# Minibinder variants against an autophagy-related protein

Target, an autophagy-related protein from Pentapetalae: MGKIPSFKDEFTFDQRLEESRDILAKYPNRVPVIVERYSKADLPEMEKKKYLVPRDMSVGQFIHILSLRLRLSPGKALFVFVKNTLPQTATLMDSLYESFKEDDGFLYMCYSSEKTFGCATNQITQV

Starting binder: LKEAVEFAIDRIEIILKKVENEDLRKVVEDLLKDVSEASEEELEDVVEKYFEIIEEKAKKYPSDEDWVYAMVIDELNVLLHELAEAIEAANQ

Here is the predicted structure of the unmutated complex.
């Protein structure tokens, strides 16, 4: 009962693939990113999951955007994962997208209050 | 402070090149002009002005389908916070 539907639960593969193809054609200098809360995280859930992030934005800049949307208190830790990896903040979103995008054309990221690995995307598909 | 302003100007120019929404383009153009022309004494007023403008534009925050608009708002908000932090540090 407390499960919140993921983006993959809400939309079929074909719907997601169509959307990512359309958005990449319209905005070639941006990448489509899905950001979701790690289910065990002690952080608020964001209403907005879909982000269209400039390719030349760093991961650190994007994390700062997320922290402001979460309205985190100063000193509250925010960790953002791609699969089992905590990306370096200097990495460009372009590089991260090209390395980790999924077959549906989206980059999936999750956030947590802890440095633990085990981002939900793979775990969800095993259920 | 001066380095933070130069960095902000570079980021604003990058945002401006990528903004397609005319309402937001005007805001970004005005921000670029005001930051570029502001003295160090004027910067705090500029930052406060644009925090208010960005807040008003965020109320026009459309559905999830207009995520470019939302992302530009987020980018500007981060930029303004970084400038505010630099101004505070310079006033130590």
């Amino acid at each position: 009962m407390g499960k919140i539907p993921s983006f993959k639960d809400e939309f079929t593969f074909d719907q997601r693939l169509e959307e990512s193809r359309d958005i990449l054609a319209k905005y070639p200098n941006r990448v489509p990113v899905i950001v979701e809360r790690y289910s065990k995280a002690d952080l608020p859930e964001m209403e907005k999951k879909k982000y269209l992030v400039p390719r030349d934005m760093s991961v650190g800049q994007f994390i700062h955007i997320l922290s402001l949307r979460l309205r985190l208190s100063p000193g509250k830790a925010l960790f953002v994962f791609v699969k089992n990896t905590l990306p370096q903040t200097a990495t460009l979103m372009d590089s991260l997208y090209e390395s980790f995008k999924e077959d549906d054309g989206f980059l999936y990221m999750c956030y947590s209050s802890e440095k633990t690995f085990g981002c939900a995307t793979n775990q969800i598909t095993q259920v | 402070l001066k380095e933070a302003v130069e960095f902000a100007i570079d980021r604003i120019e990058i945002i401006l090149k990528k903004v397609e929404n005319e309402d937001l383009r005007k805001v970004v153009e005005d921000l670029l002009k005001d930051v570029s022309e502001a003295s160090e004494e004027e910067l705090e007023d500029v930052v406060e002005k644009y925090f208010e403008i960005i807040e008003e534009k965020a109320k026009k925050y459309p559905s999830d389908e207009d995520w470019v608009y939302a992302m530009v708002i987020d980018e500007l908000n981060v930029l303004l916070h970084e400038l505010a932090e630099a101004i505070e540090a310079a006033n130590q």

Nothing was measured experimentally; all structures and binding effects here are computational predictions.

1. V68F pushed predicted binding upward. On binder helix 4, Phe68 lay against the same target residues as the valine had (Tyr27, Arg30 and Leu52), and its larger ring probably filled that patch better. Binder Asp64 also gained a backbone hydrogen bond to target Lys50, while binder Trp67 and Met71 reached target Glu19 and Tyr51, respectively. This mutant became the parent, the design used for further edits and comparisons.

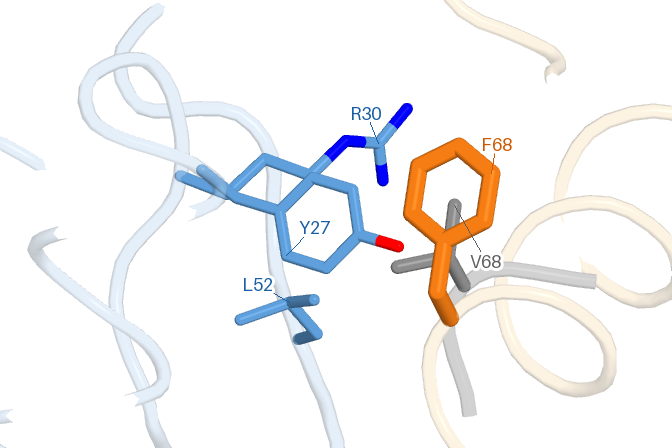
V68F, with the old side chain gray, the new one orange, and target Tyr27, Arg30 and Leu52 blue. The close-ups each come from a single predicted structure, whose polar contacts are dashed; only those that persist from model to model count as bonds in the text.

2. With W67V, the parent was predicted to remain the better binder by far. Trp67, on binder helix 4, had nestled among target Glu19, Ile23, Pro32, Lys50, Tyr51, Leu52 and Phe106. Valine was probably too small for this largely hydrophobic pocket, and the mutant could not be placed reliably on the target.

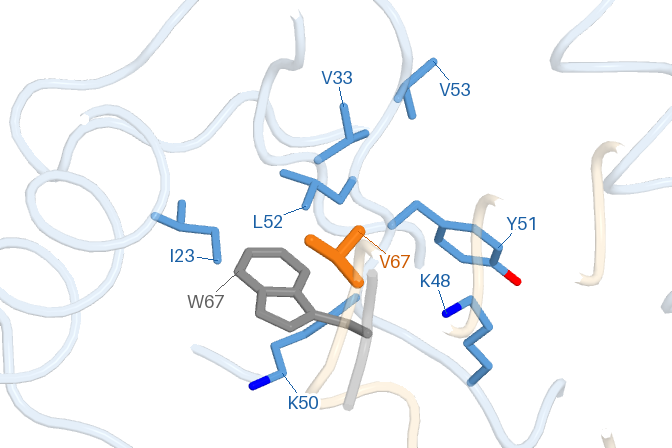
W67V overlaid on the parent's pose, near target Ile23, Lys50, Tyr51 and Leu52.

3. W67T seemed to hurt modelled binding severely. No dependable binding arrangement emerged. Threonine is about as small as valine and more polar, so it presumably could not replace the broad tryptophan ring either.

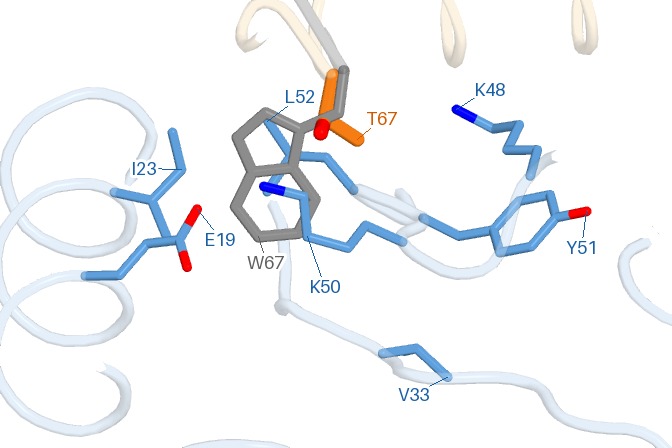
W67T overlaid on the parent's pose, near target Glu19, Ile23, Lys50 and Leu52.

4. In predicted binding, K18E made the binder superior to the parent. Lys18, on binder helix 1, had no stable partner in the parent, whereas Glu18 lay against target Arg30 and formed a salt bridge with it, suggesting that a negative charge suited this spot. Binder Arg11 also paired with target Asp56, though binder Trp67 lost touch with target Glu19. The edit was carried forward.

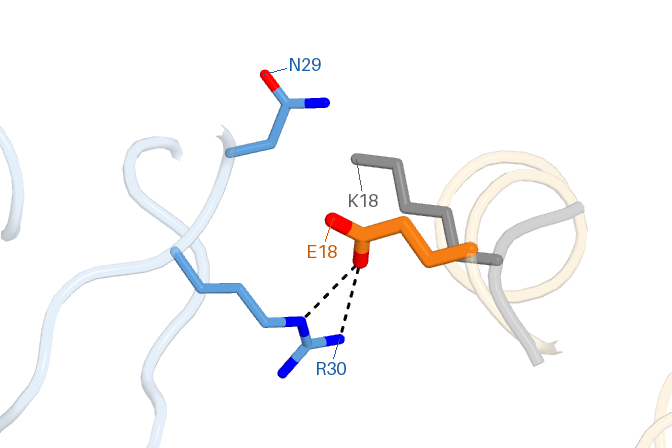
K18E beside target Asn29 and Arg30.

5. V78A pushed predicted binding sharply downward. Val78, on binder helix 4, had rested against His64, Ile65 and Leu68 on a target helix, and the mutant had no trustworthy placement. Alanine offers less hydrophobic surface, a loss that this particular parent apparently could not absorb.

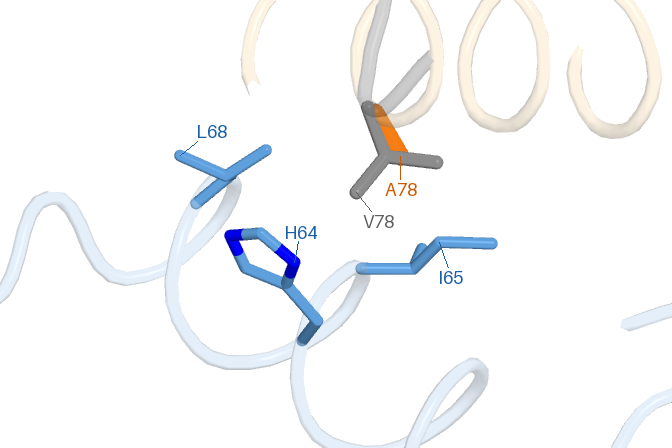
V78A overlaid on the parent's pose, facing target His64, Ile65 and Leu68.

6. E29K/V78A left the parent as much the better predicted binder. Glu29, on binder helix 2, had made no lasting target contact. Reversing its charge did not offset the trimming of binder Val78, and the bound arrangement was again uncertain.

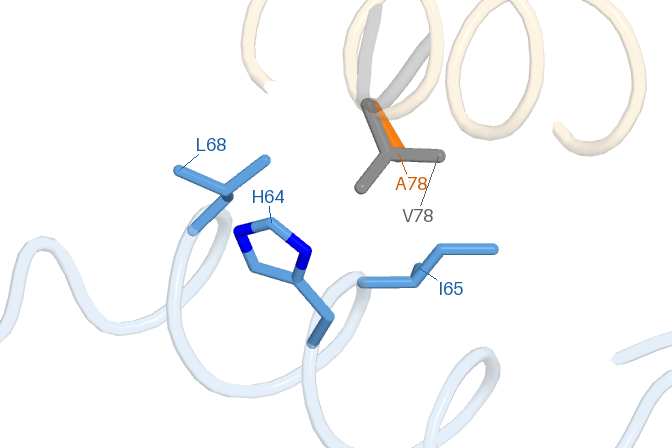
V78A from E29K/V78A, overlaid on the parent's pose near target His64, Ile65 and Leu68.

7. R11K/W67M appeared to weaken computed binding greatly. Arg11, on binder helix 1, had formed a salt bridge with target Asp56, and binder Trp67 had filled the pocket. The mutant gave no reliable complex. Since lysine keeps the charge, the missing ring was the likelier cause, but the edits were not tested separately.

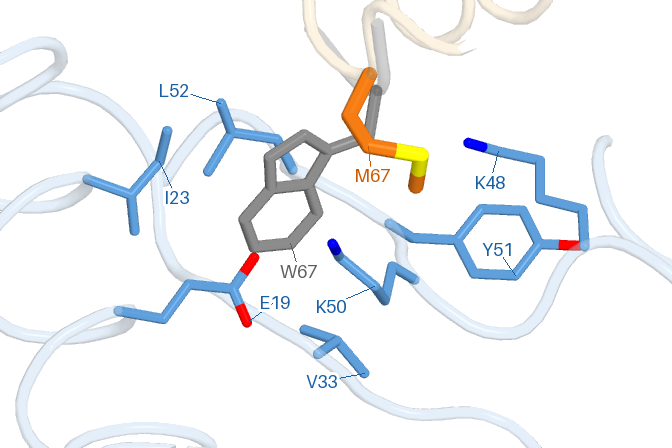
W67M overlaid on the parent's pose, near target Ile23, Lys50, Tyr51 and Leu52.

8. R11L/E82K was predicted to make the binder inferior to the parent. On binder helix 4, Lys82 touched and hydrogen-bonded to target His64 just as the glutamate had, and binder Trp67 regained target Glu19. The uncharged binder Leu11, however, lost the salt bridge to target Asp56, a plausible but unproven reason for the decline.

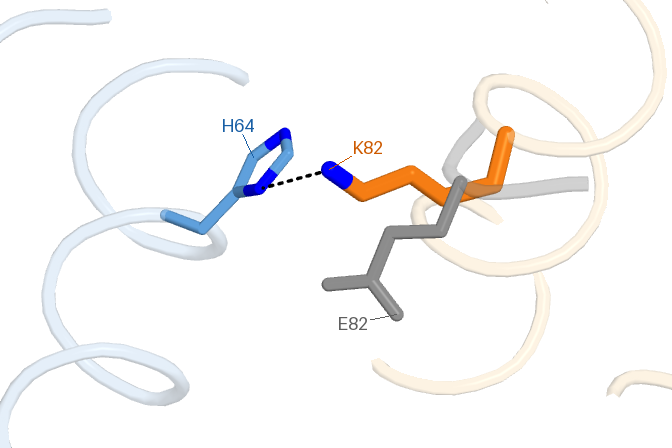
E82K beside target His64.

9. F7Q/W67I drove modelled binding steeply downward. Phe7, on binder helix 1, had only grazed target Gln61, so the failure to find a credible placement more likely came from losing binder Trp67. Isoleucine is hydrophobic but lacks the size and flat shape of tryptophan.

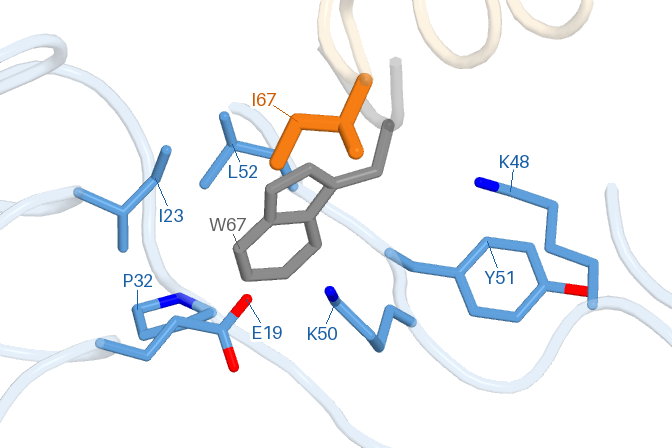
W67I overlaid on the parent's pose, near target Ile23, Pro32, Tyr51 and Leu52.

10. Against R11K/E18M, the parent was expected to be the far better binder. Binder Arg11 and Glu18 had formed salt bridges with target Asp56 and Arg30, respectively. Methionine cannot pair charges and lysine has a shorter reach than arginine, so either edit may have contributed. The mutant's structure on the target was too uncertain to tell.

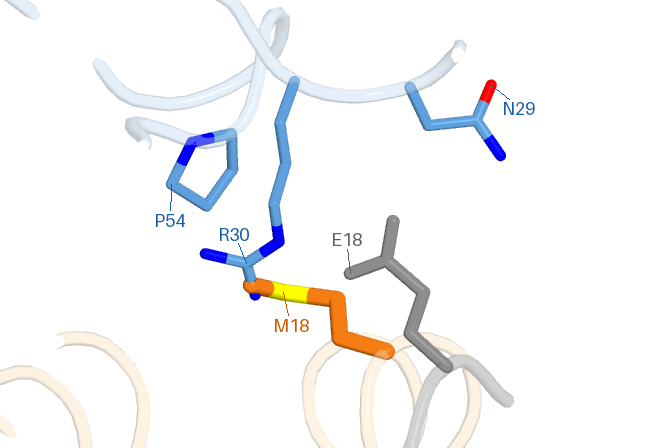
E18M overlaid on the parent's pose, near target Asn29, Arg30 and Pro54.

11. W67Q/F68Q seemed to hurt predicted binding badly. Binder Gln67 kept only target Lys50 and Leu52, and binder Gln68 only target Tyr27. Binder Glu18 stopped resting against target Arg30, while binder Glu20 met target Tyr27. The polar amides were probably poor substitutes for aromatic rings on these mostly nonpolar surfaces.

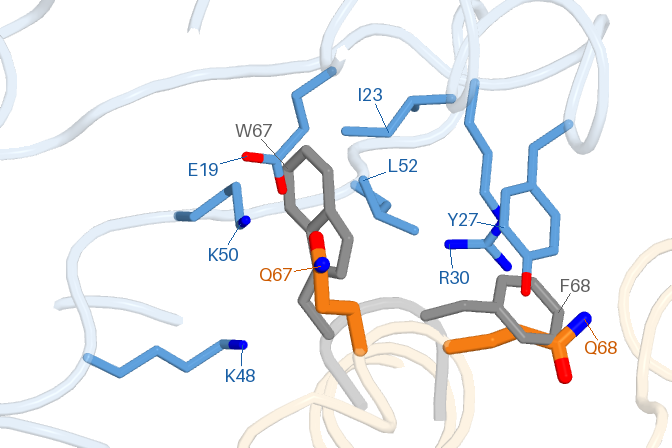
W67Q/F68Q among target Ile23, Tyr27, Arg30, Lys50 and Leu52.

12. In computed binding, F7S put the binder about on par with the parent. Binder Ser7 gave up the faint contact that phenylalanine had made with target Gln61, which apparently mattered little. This also pointed to W67I as the main problem in mutant 9. The parent was kept.

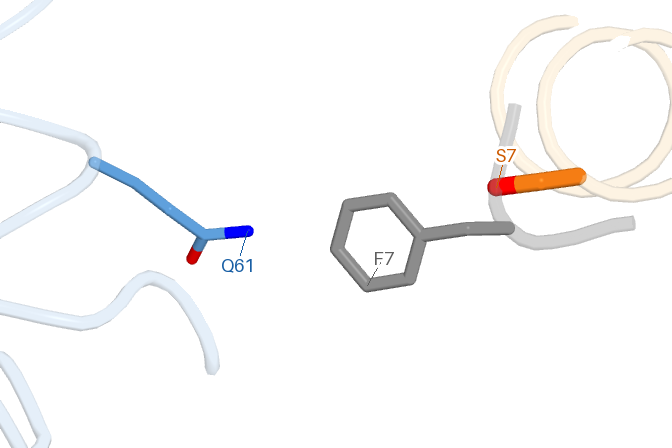
F7S beside target Gln61.

13. I14K/V78A moved predicted binding upward. On binder helix 1, Ile14 had only brushed target Asp56, whereas Lys14 formed a salt bridge with it. Binder Ala78 kept just marginal contact with target His64, Ile65 and Leu68, and binder Trp67 regained target Glu19. V78A alone had fared very poorly in the same parent, so I14K made the difference, perhaps because its charge pair compensated for the lost packing. Both edits were carried forward.

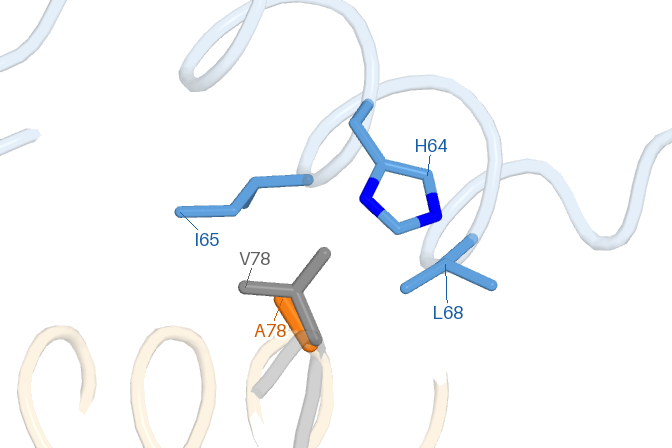
V78A from I14K/V78A, facing target His64, Ile65 and Leu68.

14. P62S/E82I was predicted to outperform the parent. In a binder loop, Ser62 lightly touched target Lys48 and Arg69, where proline had made no stable contact. Binder Ile82 stayed against target His64 without the glutamate's hydrogen bond. Binder Asp64 settled against target Lys50 and hydrogen-bonded to its backbone, and binder Phe7 drew closer to target Gln61. A more flexible loop or the nonpolar isoleucine may have helped, but neither was tested alone. This mutant became the parent.

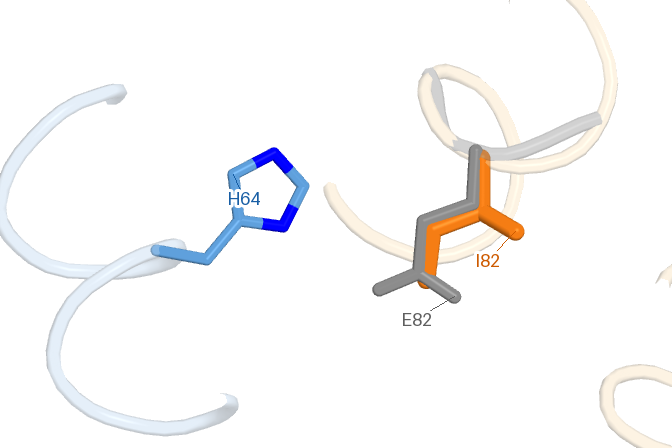
E82I beside target His64.

15. A78N/H81L pushed modelled binding downward. Where alanine had scarcely reached the target, binder Asn78 hydrogen-bonded to target His64 and met Ile65. Further along binder helix 4, Leu81 kept the histidine's contact with target Leu68 and added His64, which binder Ile82 lost. Binder Arg11 also engaged target Asp56 more closely. These changes, mostly gains, did not explain the decline.

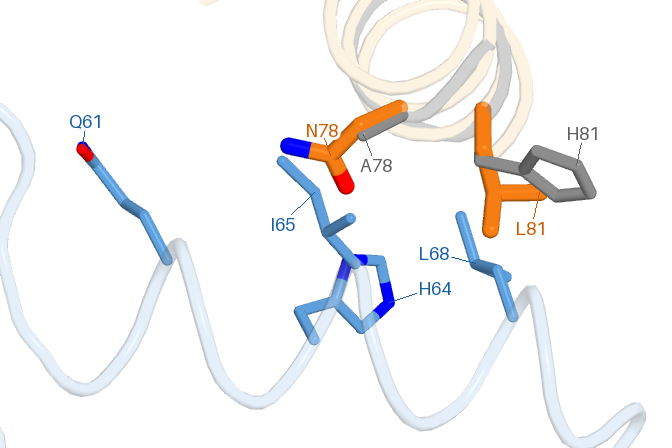
A78N/H81L facing target Gln61, His64, Ile65 and Leu68.

16. A78L roughly matched the parent in predicted binding. Unlike the short alanine, binder Leu78 sat against target Gln61, His64 and Ile65, but binder Phe7 and Ile82 lost their respective contacts with target Gln61 and His64. The added bulk seemed merely to trade one set of contacts for another, and the edit was not kept.

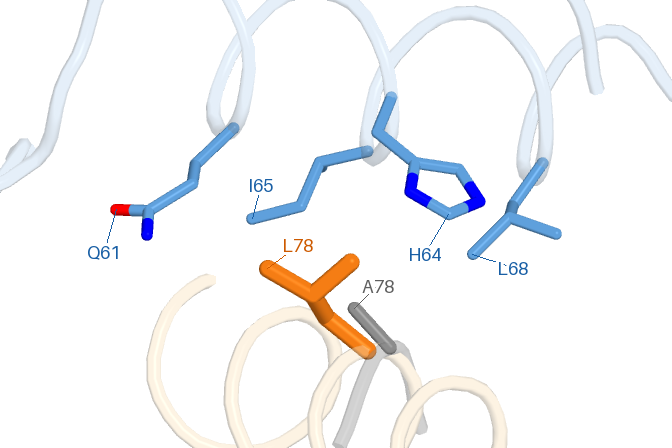
A78L facing target Gln61, His64, Ile65 and Leu68.

17. F68N/A70Q seemed to hurt computed binding. Binder Asn68 kept target Tyr27 but lost Arg30 and Leu52. On binder helix 4, Ala70 had lain against target Lys48, whereas Gln70 hydrogen-bonded to target Arg69. Binder Asp64 lost its hydrogen bonds to the backbone of target Lys49 and Lys50, while binder Glu20 gained a salt bridge to target Lys26 and a hydrogen bond to Tyr27. The new polar contacts apparently did not repay the losses, though each edit's share was unknown.

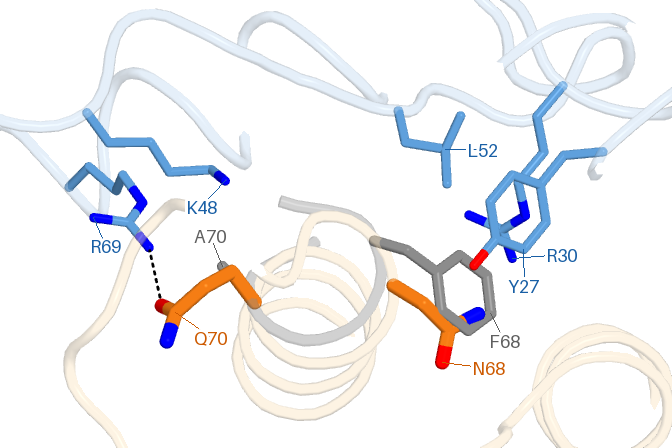
F68N/A70Q among target Tyr27, Arg30, Lys48, Leu52 and Arg69.

The best design overall was mutant 14: LKEAVEFAIDRIEKILKEVENEDLRKVVEDLLKDVSEASEEELEDVVEKYFEIIEEKAKKYSSDEDWFYAMVIDELNALLHILAEAIEAANQ

It differed from the start by I14K/K18E/P62S/V68F/V78A/E82I and was predicted to bind far better, with a confidently modelled interface.

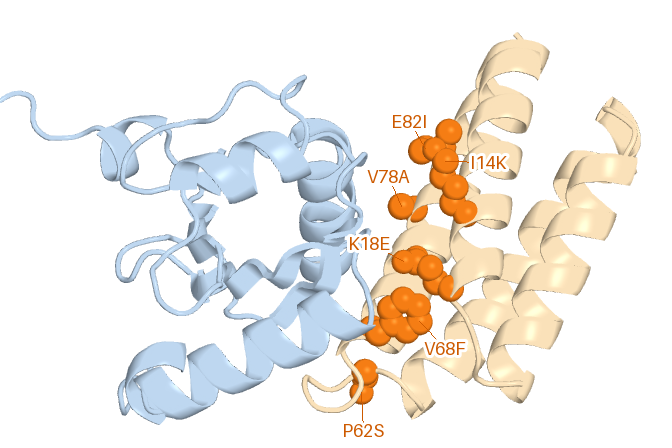
The final complex, with the target pale blue, the binder pale orange and the side chains that differ from the start as orange spheres.

Against this target, the predictions favored two neighboring aromatic residues on binder helix 4: Trp67 in the pocket lined by target Ile23, Pro32, Lys50, Tyr51, Leu52 and Phe106, and Phe68 against target Tyr27, Arg30 and Leu52. Binder Met71, which was never varied, extended this nonpolar face to target Val53, Met57 and Phe62.

Around that core, they favored complementary charges on binder helix 1, with Arg11 and Lys14 facing target Asp56 and binder Glu18 facing target Arg30. Binder Asp74 and Glu75 added salt bridges to target Arg69 and Arg30, respectively, and binder Asp64 held the target backbone, although these positions were not tested. Binder positions 7 and 82 appeared more permissive, and position 78 accepted alanine or leucine once binder Lys14 was present. The predictions argued against replacing binder Trp67 with smaller aliphatic or polar residues, against shrinking binder Val78 without support elsewhere, and against combinations that put an amide at binder position 68 or removed the helix 1 salt bridges.